Substitutions in a nanobody against the UPF0235 protein AJ81_00340

The target is the UPF0235 protein AJ81_00340 from Thermotogaceae, or possibly one domain of it.

Target sequence: MARVRIKVNPGARHESIEVMGDGTIKVGVTAPAVEGKANDAVCELLAKRLSLRKSDVKIVAGKTSKLKQMELPLSLEEIYRRLNRPPESRVVK

The site considered here includes a strand and turn from Glu18 to Gly23, a helix bearing Leu76, Glu77, Tyr80 and Arg81, and the loop that follows. The binder is a 118-residue nanobody, numbered sequentially rather than by an antibody scheme.

Starting sequence: QVQLVESGGGLVQPGGSLRLSCAASGFTLSKYAMTWVRQAPGKGPEWIAVIFATGYILRTDSTKGRFTISRDNAKNTLYLQMTSLKPEDTALYYCAKLGSSLTTVEYRGPGTQVTVSS

Co-folded model of the target and the binder:
Amino acid sequence: MARVRIKVNPGARHESIEVMGDGTIKVGVTAPAVEGKANDAVCELLAKRLSLRKSDVKIVAGKTSKLKQMELPLSLEEIYRRLNRPPESRVVK
Amino acid sequence: QVQLVESGGGLVQPGGSLRLSCAASGFTLSKYAMTWVRQAPGKGPEWIAVIFATGYILRTDSTKGRFTISRDNAKNTLYLQMTSLKPEDTALYYCAKLGSSLTTVEYRGPGTQVTVSS
Repeated sequence: MARVRIKVNPGARHESIEVMGDGTIKVGVTAPAVEGKANDAVCELLAKRLSLRKSDVKIVAGKTSKLKQMELPLSLEEIYRRLNRPPESRVVK
Repeated sequence: QVQLVESGGGLVQPGGSLRLSCAASGFTLSKYAMTWVRQAPGKGPEWIAVIFATGYILRTDSTKGRFTISRDNAKNTLYLQMTSLKPEDTALYYCAKLGSSLTTVEYRGPGTQVTVSS
């Protein structure tokens, strides 16, 4: 079991998942920020991307906040590995 | 002005060890995710390990735990400890400063050559 910090962008134009350098996972969902709809969409998206059952994906803090903590039946290493993150090189100099 | 300068490469026999250093200037290294990447002749770049701003470490499976990323925040320096070196580890190794996202390289150094040969 690992806890991971999530930042939710509800009402986004398309779904997205992005791992940030501080370990936060930024999640965009198309669902609006209304009555847990965004929360449900986040759980569904993460379950799909992590190959977990939706029941295994739990918001354990921040249910009414864009900044949430989630508990997952995976190690942090496995979570980050499964989130499909090869670096894209954009050389600034 | 951001600058990354790698050192510690060279010629080493199979089974040997090297420690690469990456001296950073122009930014506080511990505030950003940092990575080591290698590029072998005729191959695309291959990431080796990432150290998150928090200090959490993620490593590639391909090196089978032989390489360890670390940092010394007081010296603003990133390290790669390499052990049990093999000829297939021969490559140019460079460090890179990642942006807010782990998918974006903002700056990289010129690299240091590691050659593993008997």

All structures are models, and the effects on binding are computed estimates that no experiment has tested. Each round modifies the parent sequence, meaning the best design so far.

1. T54D puts a negative charge in the binder's CDR2. The starting design has no reliable placement on the target, so the partners of Thr54 are unknown. Predicted affinity decreases. The variant's placement is also uncertain, leaving no contacts to explain the result.

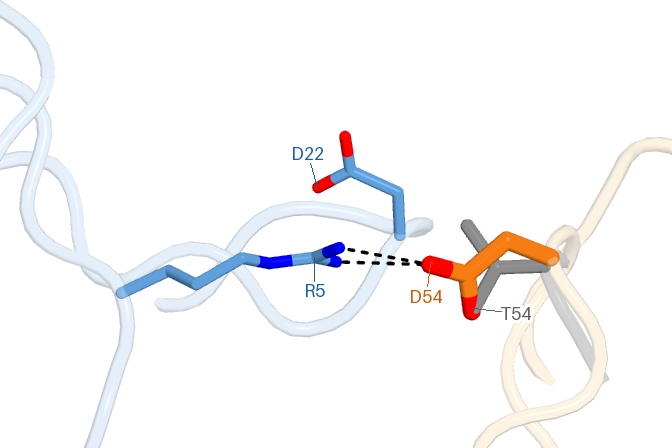
T54D near target Arg5 and Asp22, with the old binder overlaid on the new pose, the old side chain gray, the new one orange and target residues blue. Throughout, dashed lines are the polar contacts of just the one model drawn; the description keeps to bonds found in a majority of the models.

2. F52S+T103R removes an aromatic ring from CDR2 and adds a positive charge to CDR3, at positions with no established partners. The pair underperforms in silico. No dependable pose emerges, and the two effects cannot be separated.

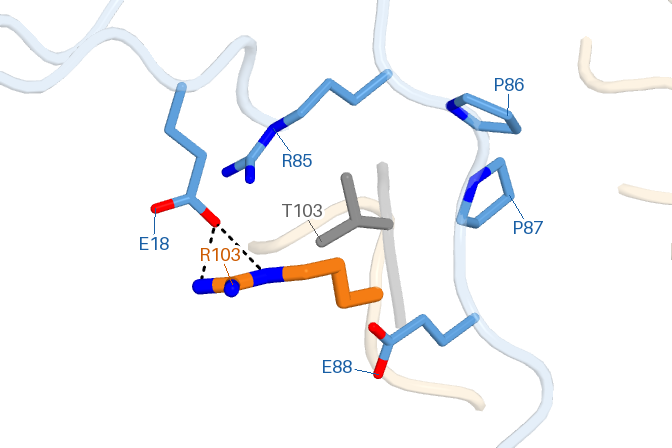
T103R with target Glu18 and Arg85 through Glu88.

3. F52Y adds a hydroxyl to binder Phe52, whose contacts are unresolved. This is predicted to diminish binding. The model remains too uncertain to show why.

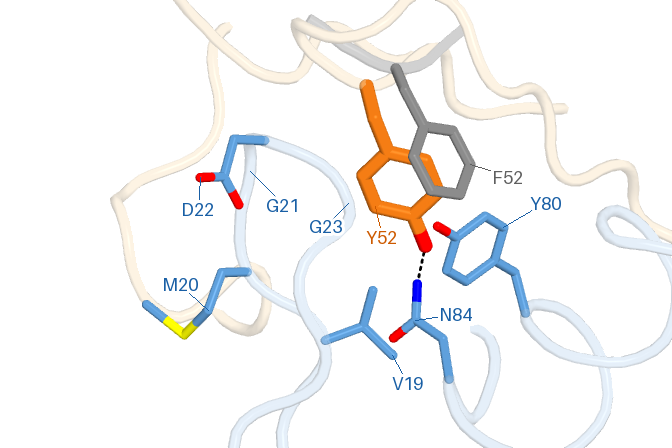
F52Y with target Val19 through Gly23, Tyr80 and Asn84.

4. L102Q exchanges a CDR3 leucine, with no assignable contacts, for a polar amide. Predicted affinity is lower. Losing hydrophobic surface may be the cost, though there is no trustworthy pose to support that inference.

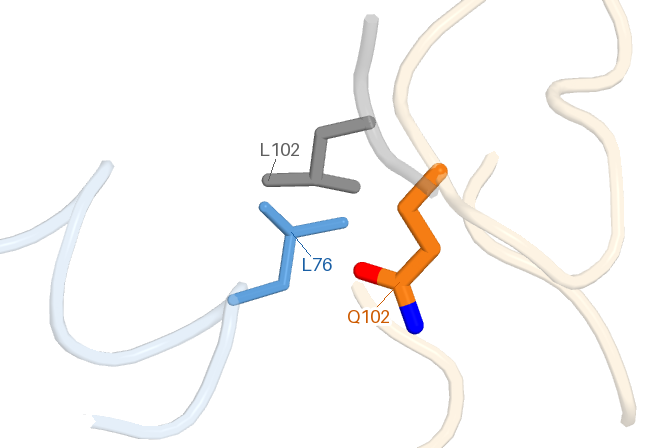
L102Q near target Leu76, with the old binder overlaid on the new pose.

5. Y56M replaces a CDR2 tyrosine, its partners likewise unknown, with flexible methionine. The variant is predicted to bind more weakly. Both ring and hydroxyl are gone, but the unsettled model cannot say whether either matters.

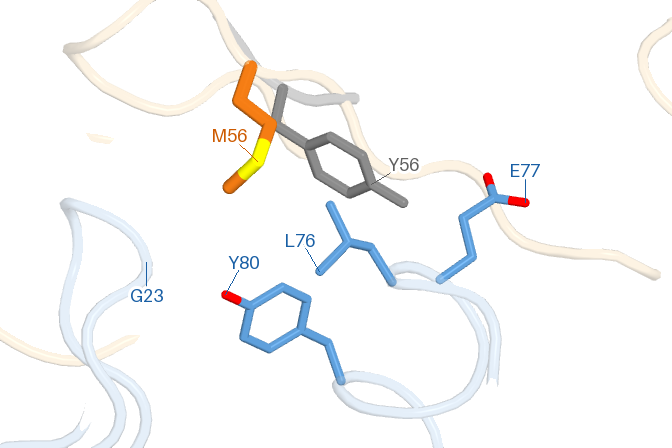
Y56M with target Gly23, Leu76, Glu77 and Tyr80.

6. F52Y+Y107H combines tyrosine at binder position 52 with a smaller, more polar ring in CDR3. Neither original residue has defined contacts. Predicted affinity decreases, again without a reliable pose to interpret, and the starting design remains the parent sequence.

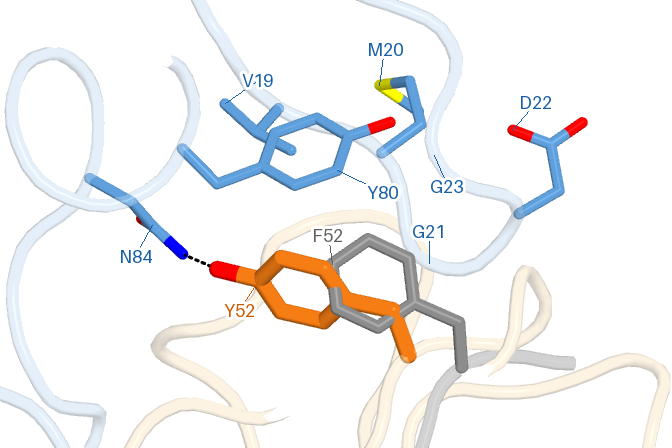
F52Y beside target Val19 through Gly23, Tyr80 and Asn84.

7. F52L+A53I trims one CDR2 side chain and enlarges its neighbor, both without known partners. The pair outperforms the start in silico and becomes the parent sequence. A defined pose appears: binder Leu52 rests against target Tyr80, while binder Ile53 touches Gly21 and Asp22 and forms a backbone-to-backbone hydrogen bond with Gly21. Together they plausibly bridge the target's helix and turn, though this round cannot divide the credit.

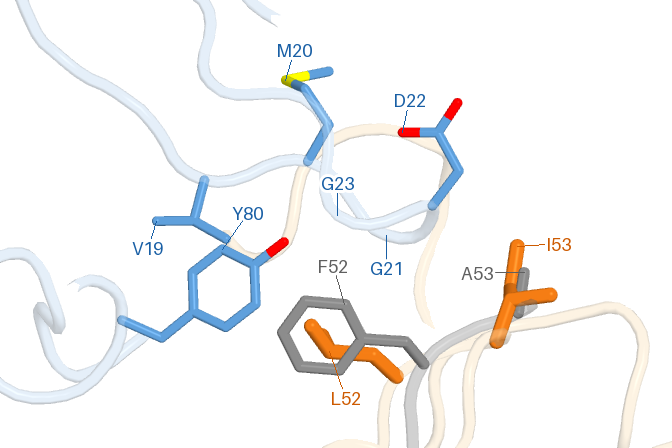
F52L+A53I with target Val19 through Gly23 and Tyr80.

8. L58Y alters a CDR2 leucine that touches only target Tyr80. Predicted affinity increases greatly, and the substitution is kept. Tyr58 lies against target Glu77, Tyr80, Arg81 and Asn84, and hydrogen-bonds to Asn84. A broad ring with a polar tip probably suits this partly aromatic, partly polar surface. Elsewhere, binder Trp47 meets target Arg81, binder Arg59 forms a salt bridge with Glu77, and binder Ser101 reaches Met20, while Ile53 loses touch with target Asp22.

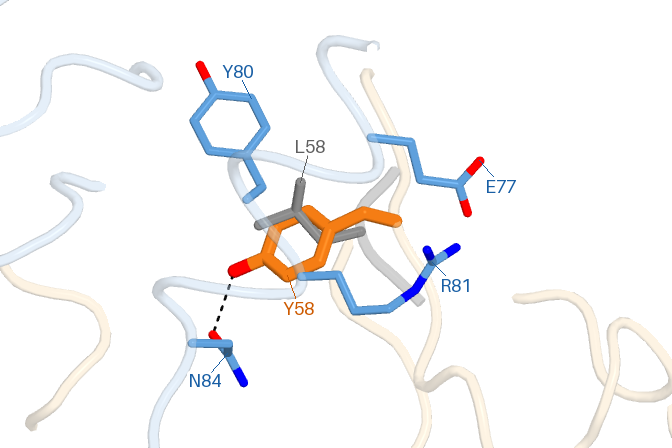
L58Y with target Glu77, Tyr80, Arg81 and Asn84, the old binder overlaid on the new pose.

9. I53L+S101N changes binder Ile53, which touches and hydrogen-bonds to target Gly21, and CDR3's Ser101, which contacts target Met20. The variant is predicted to bind much more weakly. It no longer has a reliable placement. Altered branching at 53 or added bulk at 101 may disturb the fit along the strand and turn.

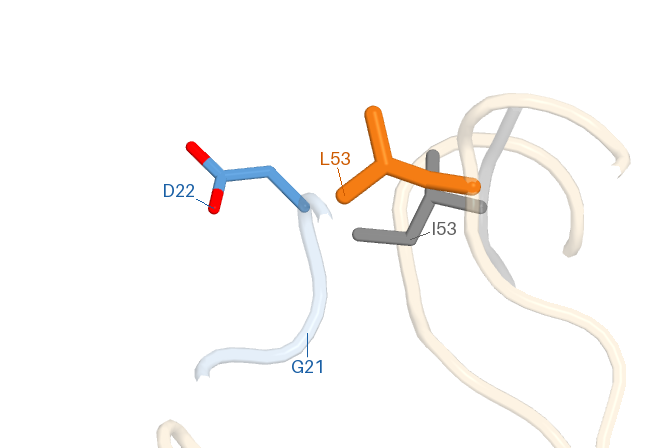
I53L with target Gly21 and Asp22.

10. T103S removes a methyl group from a CDR3 threonine that only grazes target Arg85, Glu88 and Arg90. This is predicted to boost binding strongly, and it joins the parent sequence. Ser103 makes no persistent contact with the target, so its contacts do not explain the gain. Perhaps the smaller residue lets CDR3 settle more easily.

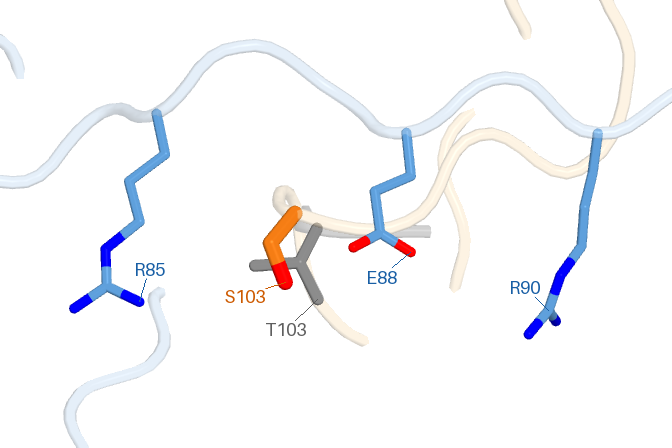
T103S with target Arg85, Glu88 and Arg90.

11. V105I lengthens a CDR3 valine that brushes target Arg90. Predicted affinity is much lower. Ile105 now sits against target Pro87, which shows that an added contact need not help. The extra bulk may be hard to accommodate beside this loop.

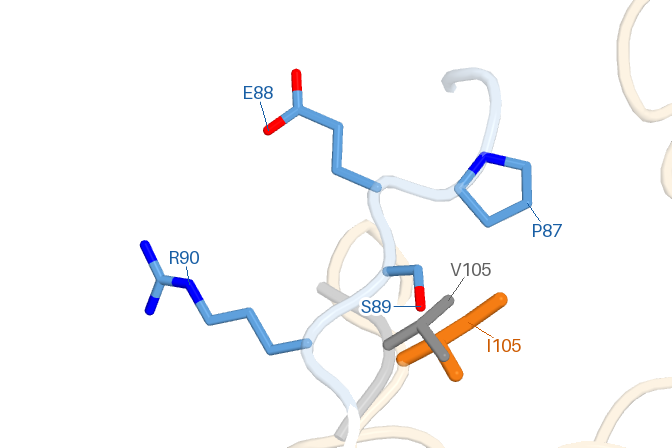
V105I with target Pro87 through Arg90.

12. Y58M+S101Y replaces binder Tyr58, which spans the target helix and bonds to Asn84, and binder Ser101, which now touches Glu18 and Met20 and hydrogen-bonds to Glu18. The pair underperforms badly in silico. Met58 retains only target Tyr80, while Tyr101 keeps both neighbors but hydrogen-bonds to target Lys26 instead. The pose shifts, and binder Trp47 and Arg59 lose contacts. Poorer coverage of the helix is a plausible cause, although either substitution could contribute.

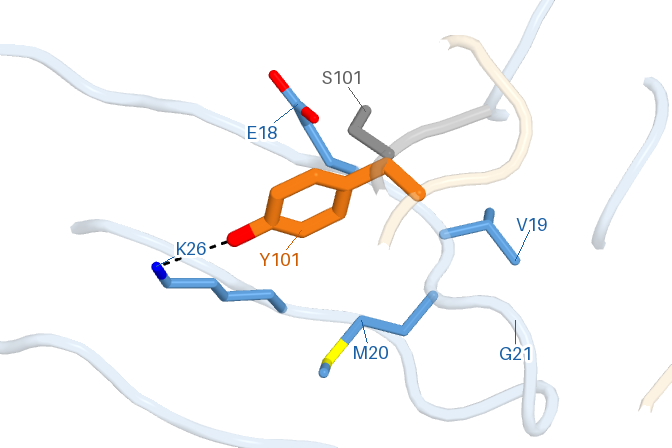
S101Y with target Glu18 through Gly21 and Lys26.

13. Y58L+S101T exchanges the same helix-spanning tyrosine for leucine and adds a methyl to the serine beside target Glu18 and Met20. Predicted affinity decreases sharply. Leu58 reaches only target Tyr80, and Thr101 keeps the Glu18 hydrogen bond but loses Met20. Binder Arg59 gives up its bonds to Glu77, and a new salt bridge from binder Asp61 to Arg81 apparently cannot compensate. This agrees with round 8 without isolating the tyrosine.

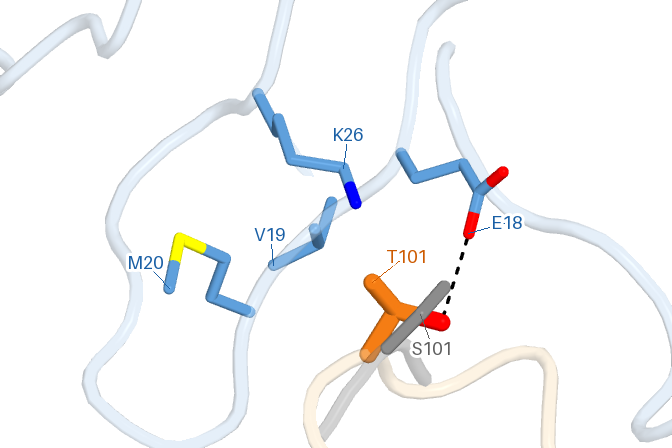
S101T with target Glu18, Val19, Met20 and Lys26.

14. S101R+T104A puts a long cation in place of the serine bonded to target Glu18, and shortens binder Thr104, which has no lasting partner. The pair is predicted to diminish binding greatly. Arg101 forms a salt bridge with Glu18 but lacks the Met20 contact, and Ala104 stays unengaged. The pose shifts, and binder Tyr56 and Tyr58 each lose an interaction with target Glu77, so the charge pairing may come at the helix's expense.

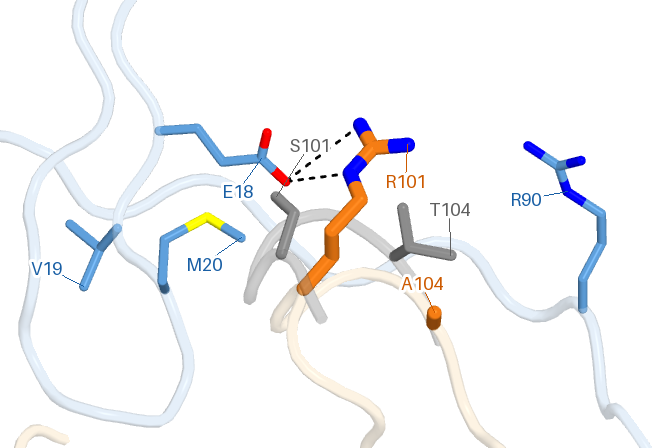
S101R+T104A with target Glu18, Val19, Met20 and Arg90.

15. V105H+Y107I changes binder Val105, in light contact with target Arg90, and Tyr107, which has no stable target partner. Predicted affinity is far lower. His105 reaches target Val92, while Ile107 gains no partner. The binder moves, losing Arg59's backbone hydrogen bonds to the helix and Ser101's contact with target Met20. As in round 11, bulk at 105 may be unwelcome, though position 107 could also matter.

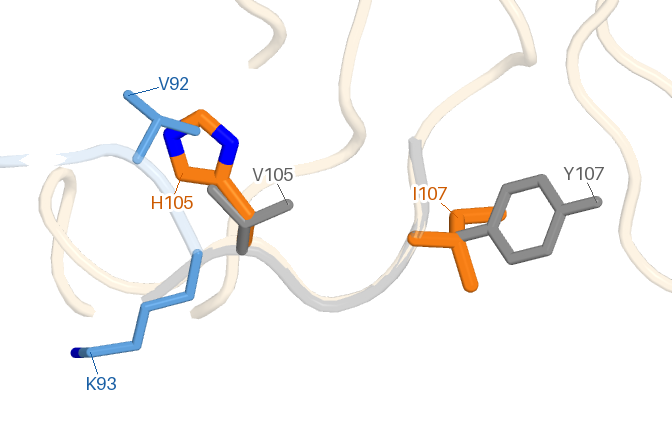
V105H+Y107I with target Val92 and Lys93, the old binder overlaid on the new pose.

16. L102M alters a CDR3 leucine that lies against target Val19 and Met20 and pairs its backbone with Val19. The variant underperforms in silico. Met102 preserves those interactions and adds target Gly21, but neighboring Ser101 loses its hydrogen bond to target Glu18. Since glutamine also fares worse in round 4, branched leucine may seat this stretch better than a longer, flexible chain.

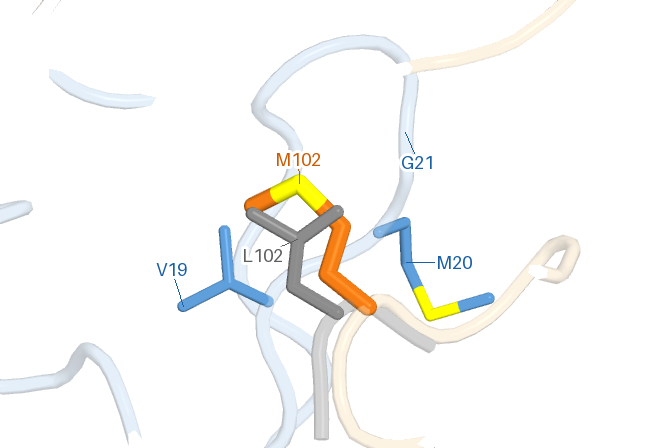
L102M with target Val19, Met20 and Gly21.

17. L52F restores the original phenylalanine where binder Leu52 meets target Tyr80. The variant is predicted to bind far more weakly. Phe52 touches target Val19, Gly21 and Gly23 as well as Tyr80, yet binder Trp47 loses Arg81 and binder Tyr58 loses Glu77. The ring may wedge the interface out of its preferred fit. This single change shows that leucine matters to the prediction in its own right.

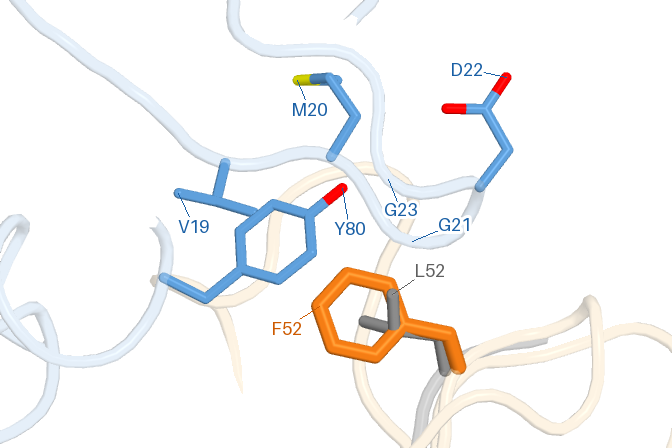
L52F with target Val19 through Gly23 and Tyr80.

18. R59F+T104E replaces binder Arg59, which has a salt bridge to target Glu77 and backbone hydrogen bonds to Glu77 and Arg81, and puts a charge at the unengaged position 104. Predicted affinity decreases steeply. Phe59 keeps only the backbone bond to Arg81, Glu104 touches target Val92, and binder Ser101 loses its Glu18 bond. Binder Asp61 pairs with Arg81, and binder Lys64 pairs with Glu77 but sits near the like-charged Arg81. Losing the arginine's bridge probably contributes, though its effect is not isolated.

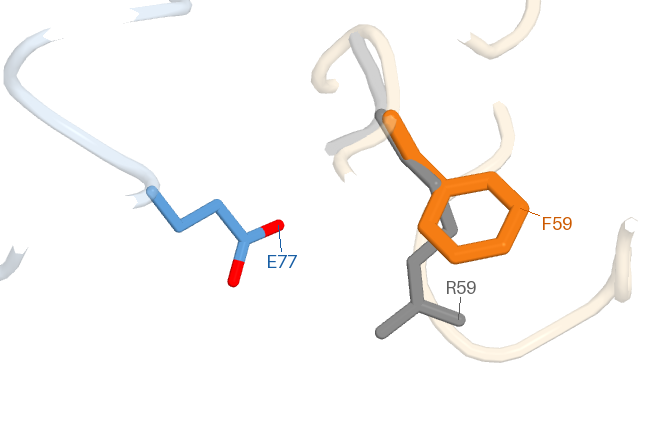
R59F with target Glu77.

The best design overall comes from round 10 and carries F52L+A53I+L58Y+T103S. Its predicted affinity is far higher than the start's, and its interface is modeled with confidence.

Final sequence: QVQLVESGGGLVQPGGSLRLSCAASGFTLSKYAMTWVRQAPGKGPEWIAVILITGYIYRTDSTKGRFTISRDNAKNTLYLQMTSLKPEDTALYYCAKLGSSLSTVEYRGPGTQVTVSS

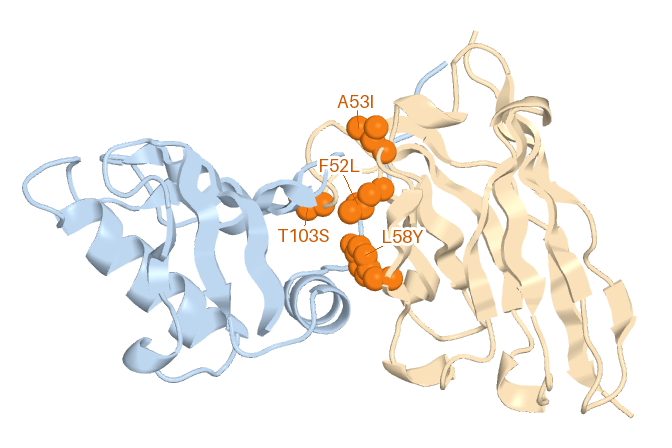
The final complex, with the target pale blue, the binder pale orange and side chains that differ from the start as orange spheres.

The predictions favor a binder that holds the target's helix and strand at once. On the helix side, they favor a medium-sized aliphatic leucine at binder position 52 against Tyr80, and a tyrosine at 58 that covers the helix and hydrogen-bonds to Asn84. Binder Tyr56 lays another ring against Leu76, Glu77 and Tyr80, and binder Arg59 supplies a positive charge for Glu77. The framework's Val37, Trp47 and Asp61 extend this surface over target Arg81, Asn84 and Pro87.

Along the strand and turn, much of the modeled recognition uses the backbone: binder Ile53 and Ser100 bond to Gly21, and binder Leu102 bonds to Val19. The favored design has branched hydrophobic residues at 53 and 102, serine at 103, and a small hydrogen-bonding serine at 101 facing target Glu18, although the evidence for 53 and 101 comes only from paired substitutions.

The predictions argue against aromatic rings at 52, flexible replacements at 102, extra bulk at 105, and giving up the tyrosines at 56 and 58. They also disfavor gaining a local contact while loosening the binder's hold around target Glu77 and Arg81.